Biochemist: Which surface does this 93-residue minibinder cover on putative glutaredoxin.1 from Actinomycetes?

The target is: MQGTVTMYSTTWCGYCRRLKSQMDREGIAYNEINIEQDPESAAFVEKVNNGNQTVPTVLITPHGGGEDVVMTNPSLMQVRQALAG

The starting binder is: SPKKKLKILKKVFKKIFDKGKMLLENLEGVAKEMDKLMSEIKKASPKNKDKVLEEVIKRAKLMYKAVPKEDYEGPLIPPSKAVLKKILDRFLN

Here is the predicted structure of the unmutated complex.
């Protein structure tokens, strides 16, 4: 599946830094949104995480239509699998 | 009071570290952010200290909500007991 990868993060998030590093190494393009400075994005993350603003949260938006995929604190493998599928 | 609010802040900080076993990189990131919050309190005038503490507590509680639990699927390399104790002592004492 071709899609846009968006990662929701904070500046202090070590898991976010690790996932970004892994995606950079694998050549996976992504957009990063810092939820500390974006109330709408914080609200989205809270909605998809049952009231928590857990980071990293990854959103994959398919280019050809279809439903978005949302993953909370995913591994690189989970991101790759979602993109493949 | 400022003293009471400082005790509340330290409890929130402890809860963040207790939430799950953290990787060293995540622990250091959290500790740096807490250093920033403590600096804001130290810079506050006596008139503003209570209000600044209230805001810092609110931000610390948001940090608690944002830290994932220890359900990482990759190899887990936690910080040593000595490193963890050194960091915890910095903020709880």
């Amino acid at each position: 599946m071709q899609g846009t990868v968006t990662m929701y993060s904070t500046t202090w998030c070590g898991y976010c830094r690790r996932l970004k590093s892994q995606m950079d190494r694998e050549g996976i393009a992504y957009n990063e949104i810092n939820i500390e400075q974006d109330p709408e994005s914080a609200a989205f993350v809270e909605k998809v995480n049952n009231g928590n603003q857990t980071v990293p949260t990854v959103l994959i938006t398919p280019h050809g239509g279809g439903e978005d995929v949302v993953m909370t604190n995913p591994s690189l493998m989970q991101v790759r699998q979602a993109l493949a599928g | 009071s400022p003293k009471k609010k400082l005790k509340i802040l330290k409890k929130v900080f402890k809860k963040i570290f207790d939430k799950g076993k953290m990787l060293l990189e995540n622990l250091e990131g959290v500790a740096k952010e807490m250093d920033k919050l403590m600096s804001e309190i130290k810079k506050a005038s006596p008139k503003n200290k209570d209000k600044v503490l209230e805001e810092v507590i609110k931000r610390a509680k948001l940090m608690y909500k944002a830290v994932p639990k220890e359900d990482y699927e990759g190899p887990l390399i936690p910080p040593s007991k000595a490193v963890l104790k050194k960091i915890l002592d910095r903020f709880l004492n």

Structural biologist: It covers the target's W12, in a loop, G14 and Y15 on the adjoining helix, and loops carrying T54, V55 and N73. All structures and outcomes here are computed predictions, and none has been measured.

Biochemist: What does V67→A do in the binder?

Structural biologist: V67 sits in a loop, against the target's W12. The mutant scores below the start. It has no reliable predicted placement, so I can only suspect that alanine is too small to support the tryptophan ring.

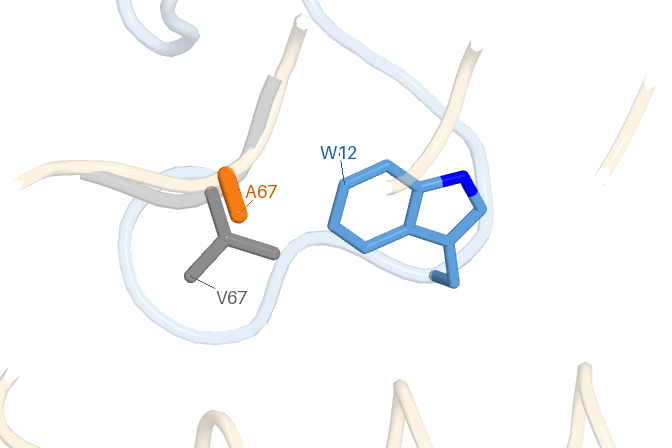
V67→A beside target W12, with the old side chain gray, the new one orange and the target blue. These views use one predicted model apiece and draw its polar contacts as dashes; the text counts only contacts that most of the models share.

Biochemist: And G29→I, in the binder's second helix?

Structural biologist: G29 just grazes the target's W12 and R17. This design also comes out behind the start. Its placement is uncertain, but a branched side chain may not fit there.

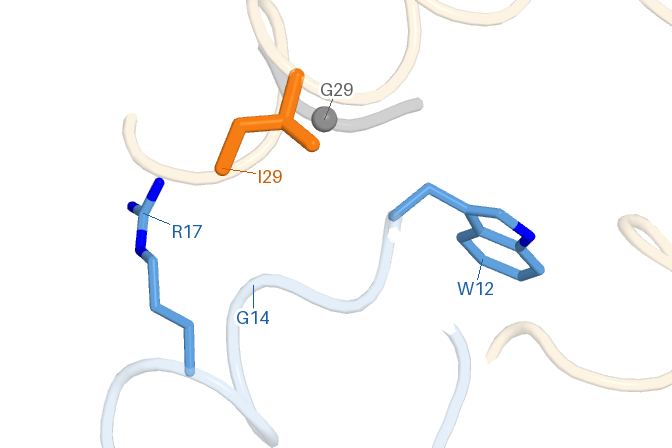
G29→I with target W12, G14 and R17.

Biochemist: What about Y72→P in the binder's loop?

Structural biologist: Y72 hardly reaches the target's R18. Proline scores far above it, giving the best design so far. P72 rests on the target's Y15, N73, P74 and S75, and binder E25 and D71 gain contact with Y15. Proline's restricted backbone probably favors a loop shape that suits this surface.

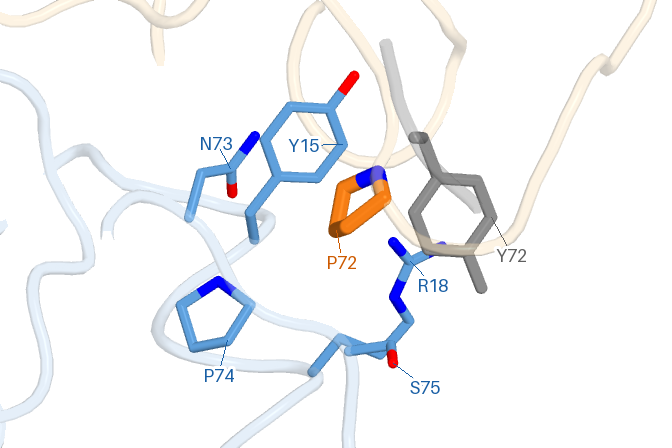
Y72→P with target Y15, R18, N73, P74 and S75.

Biochemist: Keeping P72, what happens with L23→D?

Structural biologist: L23, a loop residue, only brushes the target's Y15. The prediction is about level, so leucine stays. Aspartate lies more closely against Y15, with no evident benefit.

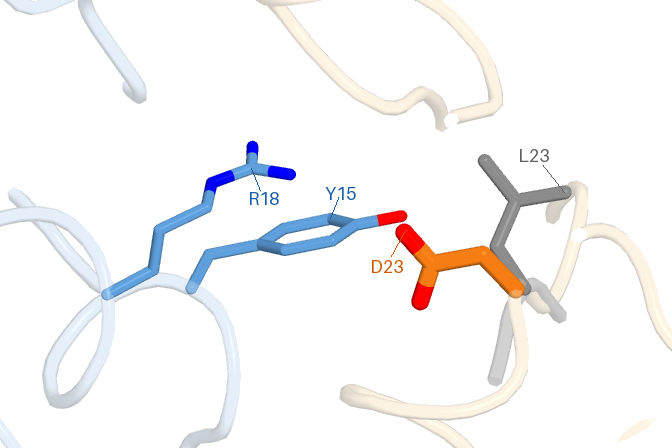
L23→D near target Y15 and R18.

Biochemist: How does M63→W fare, in the third helix?

Structural biologist: M63 leans on the target's W12. The mutant scores far below the best design so far. Tryptophan still meets W12, but binder V30 loses that contact, and E25 stops packing against the target's Y15 and R18. The rigid ring may push its neighbors away where flexible methionine fits.

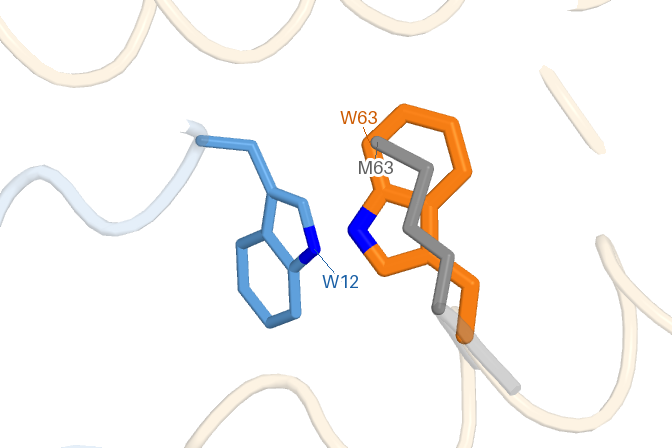
M63→W beside target W12.

Biochemist: And P72→Q?

Structural biologist: P72 covers the target's Y15 and N73 through S75. Glutamine comes out behind. It hydrogen-bonds to N73 and the backbone of P74, while binder D71 loses a salt bridge to the target's R18. The new bonds apparently cannot replace proline's hold on the loop's shape.

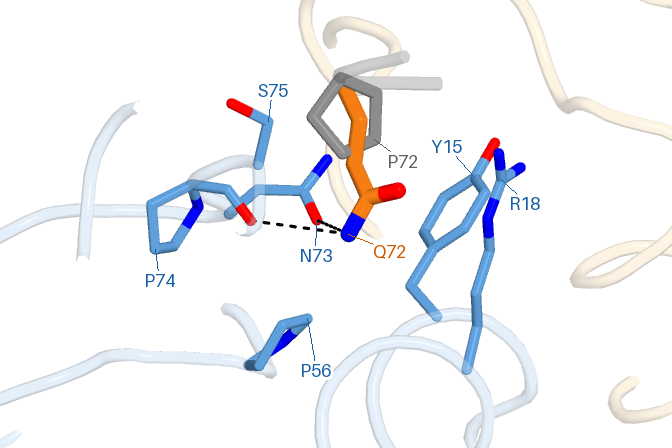
P72→Q with target Y15, R18, N73, P74 and S75.

Biochemist: What about its neighbor, D71→P?

Structural biologist: D71 touches the target's Y15 and pairs with R18. The mutation comes out ahead and is carried forward. P71 keeps the Y15 contact, while R18 now forms a salt bridge with binder E25 and a hydrogen bond with the backbone of binder P75. Adjacent prolines plausibly stiffen the loop further.

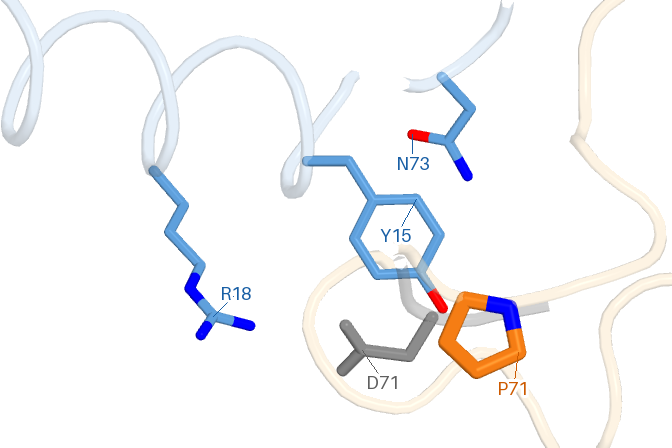
D71→P with target Y15, R18 and N73.

Biochemist: With both prolines in place, what does G29→V do?

Structural biologist: G29 makes only glancing contact with the target's W12. Valine scores below it. It reaches the target's W12, C13, G14 and R17, but binder V30 leaves W12 and E25 loses its salt bridge. Since isoleucine also falls behind, this helix probably passes too close to the target for such bulk.

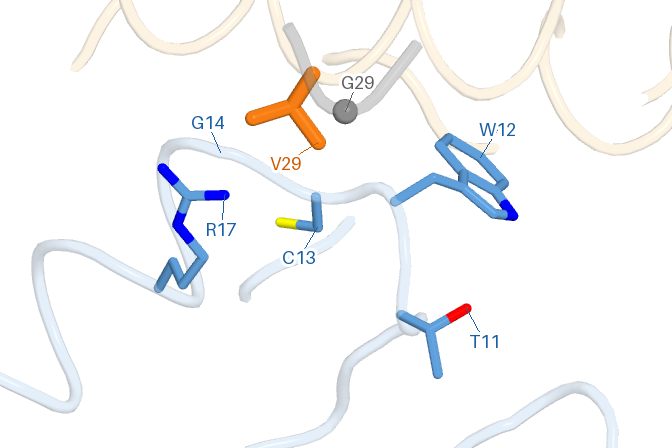
G29→V with target W12, C13, G14 and R17.

Biochemist: And the charge reversal E70→R?

Structural biologist: E70, in the binder's loop, hydrogen-bonds through its backbone to the target's N73. This design comes out behind. That bond survives, but binder P68 parts from target T54, and P71 from target Y15. The loop may shift, though the contacts don't show why.

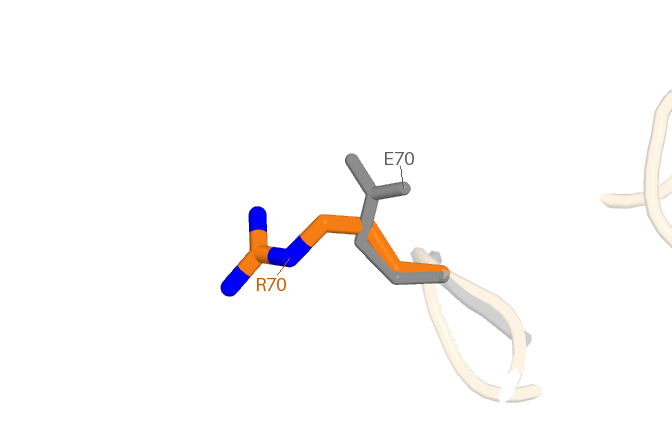
E70→R, with no target residue near enough to draw.

Biochemist: How about N26→M, in the second helix?

Structural biologist: N26 touches the target's Y15 and hydrogen-bonds to the backbone of G14 and Y15. Methionine scores below the best design so far. It spreads across the target from W12 to Y15 without those bonds, and binder P71 loses Y15. A compact polar side chain seems better suited here.

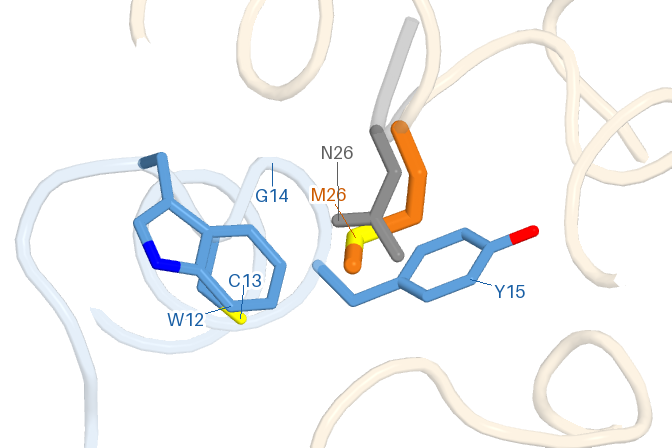
N26→M with target W12, C13, G14 and Y15.

Biochemist: What happens with A66→Y?

Structural biologist: A66, in the third helix, sits against the target's W12 and shares a backbone hydrogen bond with V55. Tyrosine comes out far behind. It touches W12 and reaches the target's I35, but the V55 bond disappears, as does one between the backbones of binder K65 and target Q53. Its bulk likely props the chains apart.

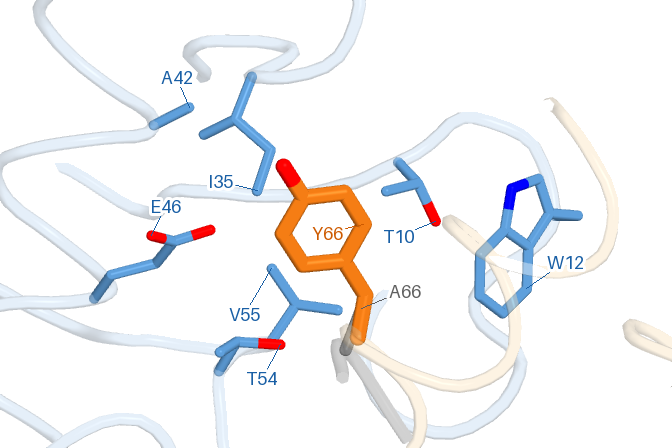
A66→Y with target W12, I35, T54 and V55.

Biochemist: And V67→F?

Structural biologist: V67 is part of the binder's packing around target W12. This mutation scores far below the best design so far. Phenylalanine still touches W12, but binder K65 loses its bond to Q53, and P68 its contact with T54. Taken with the alanine result, that suggests a space about the size of valine.

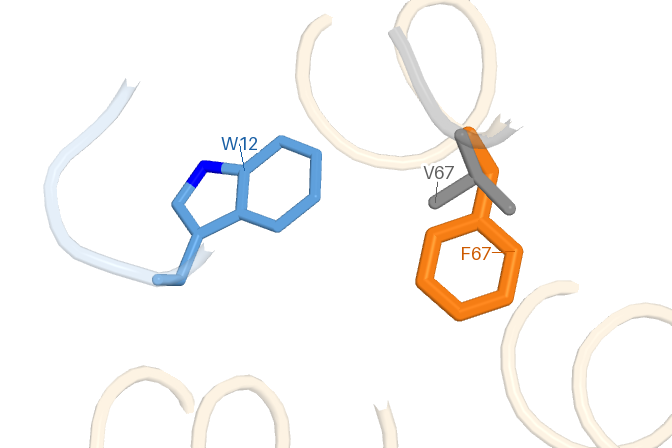
V67→F beside target W12.

Biochemist: What does E25→G do?

Structural biologist: E25, on the second helix, lies against the target's Y15 and forms the salt bridge with R18. Glycine comes out behind in the prediction. It merely skims the target's G14 and Y15. Losing the charge pair probably matters, and glycine may also loosen the helix.

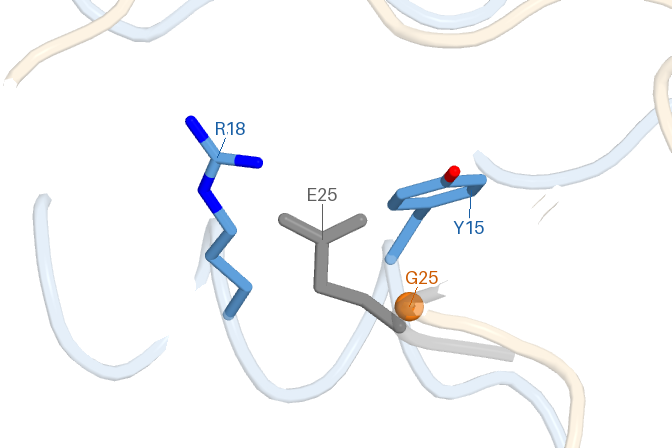
E25→G with target Y15 and R18.

Biochemist: What about P72→Y, now that P71 is present?

Structural biologist: Here P72 contacts the target's Y15 and N73. Tyrosine scores far below it. It lies along the target's N73, P74 and S75 but misses Y15, and binder E25 lets go of Y15 and R18. The neighboring proline apparently cannot set the loop's shape alone.

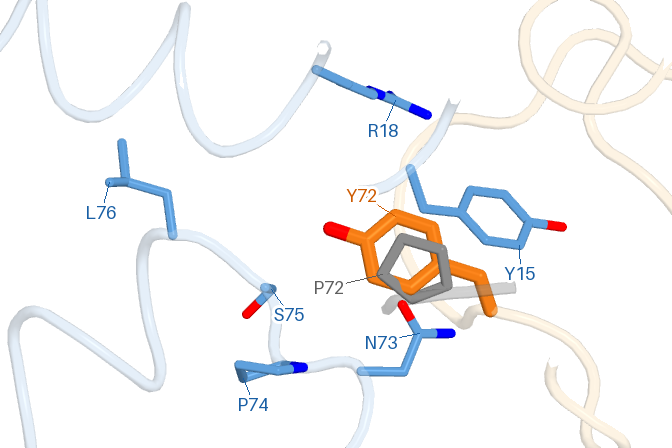
P72→Y with target Y15, R18, N73, P74 and S75.

Biochemist: And L23→D on this background?

Structural biologist: L23 now hydrogen-bonds through its backbone to the target's Y15. The mutant comes out ahead and becomes the best design so far. D23 rests on Y15 and forms a salt bridge with R18. Binder K65 gains a bond to the backbone of target G51, although N26 loses its bonds to the target backbone. The earlier, level result comes with D71 present, so perhaps D23 helps only once that other aspartate stops competing for R18.

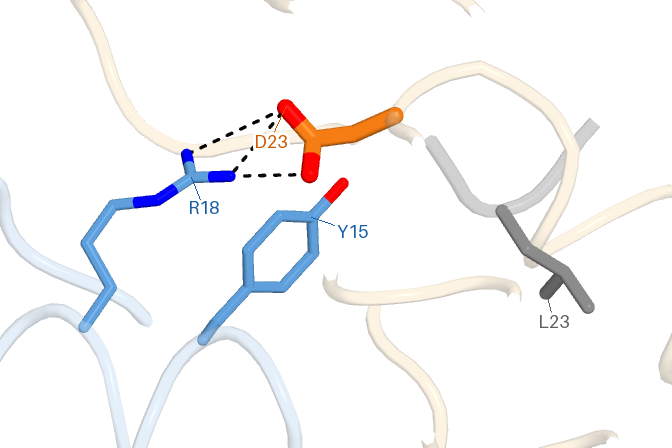
L23→D with target Y15 and R18, the old binder overlaid on the new pose.

Biochemist: Keeping D23, how does P72→V fare?

Structural biologist: P72 still sits on the target's Y15 and N73. Valine comes out far behind, with only faint contact from N73 to S75. Its size is close to proline's, which suggests that the ring and its backbone constraint are what count.

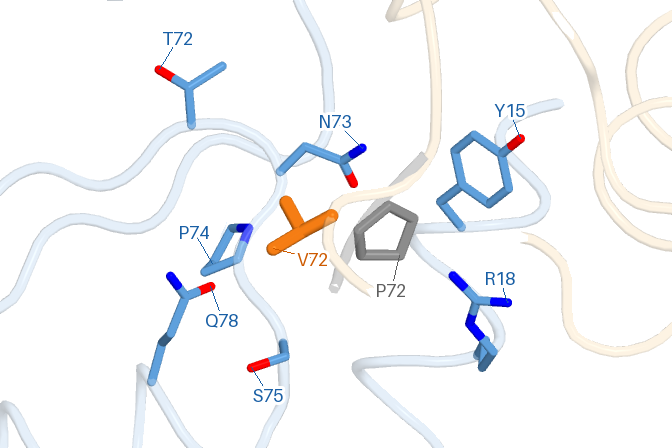
P72→V with target Y15, N73, P74 and S75.

Biochemist: And N26→I?

Structural biologist: N26 now simply rests against the target's Y15. Isoleucine scores far below it. It adds contact with target W12, but binder K65 loses its G51 bond and P68 leaves T54. Asparagine's hydrogen bonds are already absent, so the likelier cause, as may hold for methionine too, is a bulkier nonpolar group disturbing the fit.

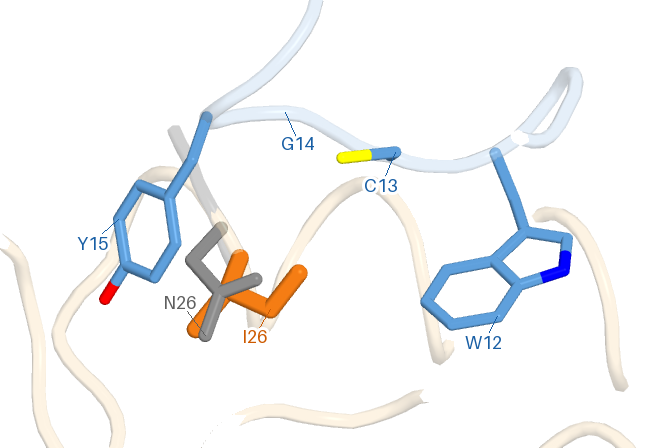
N26→I with target W12, C13, G14 and Y15.

Biochemist: Which design is best overall?

Structural biologist: The one combining L23→D, D71→P and Y72→P. It scores far above the start, and its interface is predicted with confidence.

Its sequence is: SPKKKLKILKKVFKKIFDKGKMDLENLEGVAKEMDKLMSEIKKASPKNKDKVLEEVIKRAKLMYKAVPKEPPEGPLIPPSKAVLKKILDRFLN

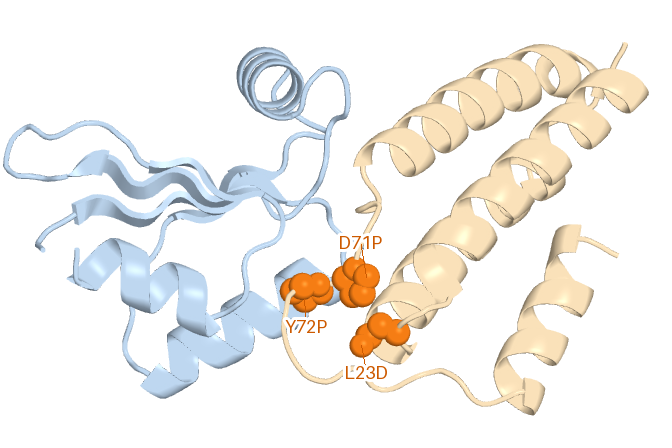
The whole final complex, with the target pale blue, the binder pale orange and side chains that differ from the start as orange spheres.

Biochemist: So what does this target want from a binder?

Structural biologist: The predictions favor modest nonpolar side chains around the target's W12, supplied by binder V30, M63, A66 and V67, with the backbone at 65 and 66 close enough to bond to the target's Q53 and V55. They favor prolines at binder positions 71 and 72, which join P68 over the target's Y15 and N73. The target's R18 is best met by acidic side chains: binder E25 and, once P71 is present, D23.

They also favor keeping glycine at binder position 29, asparagine at 26 and glutamate at 70. The things to avoid are aromatic rings at 63, 66 or 67, trimming V67 or E25, and replacing P72. Around W12, a larger side chain that gains contacts of its own tends to cost others across the modelled interface.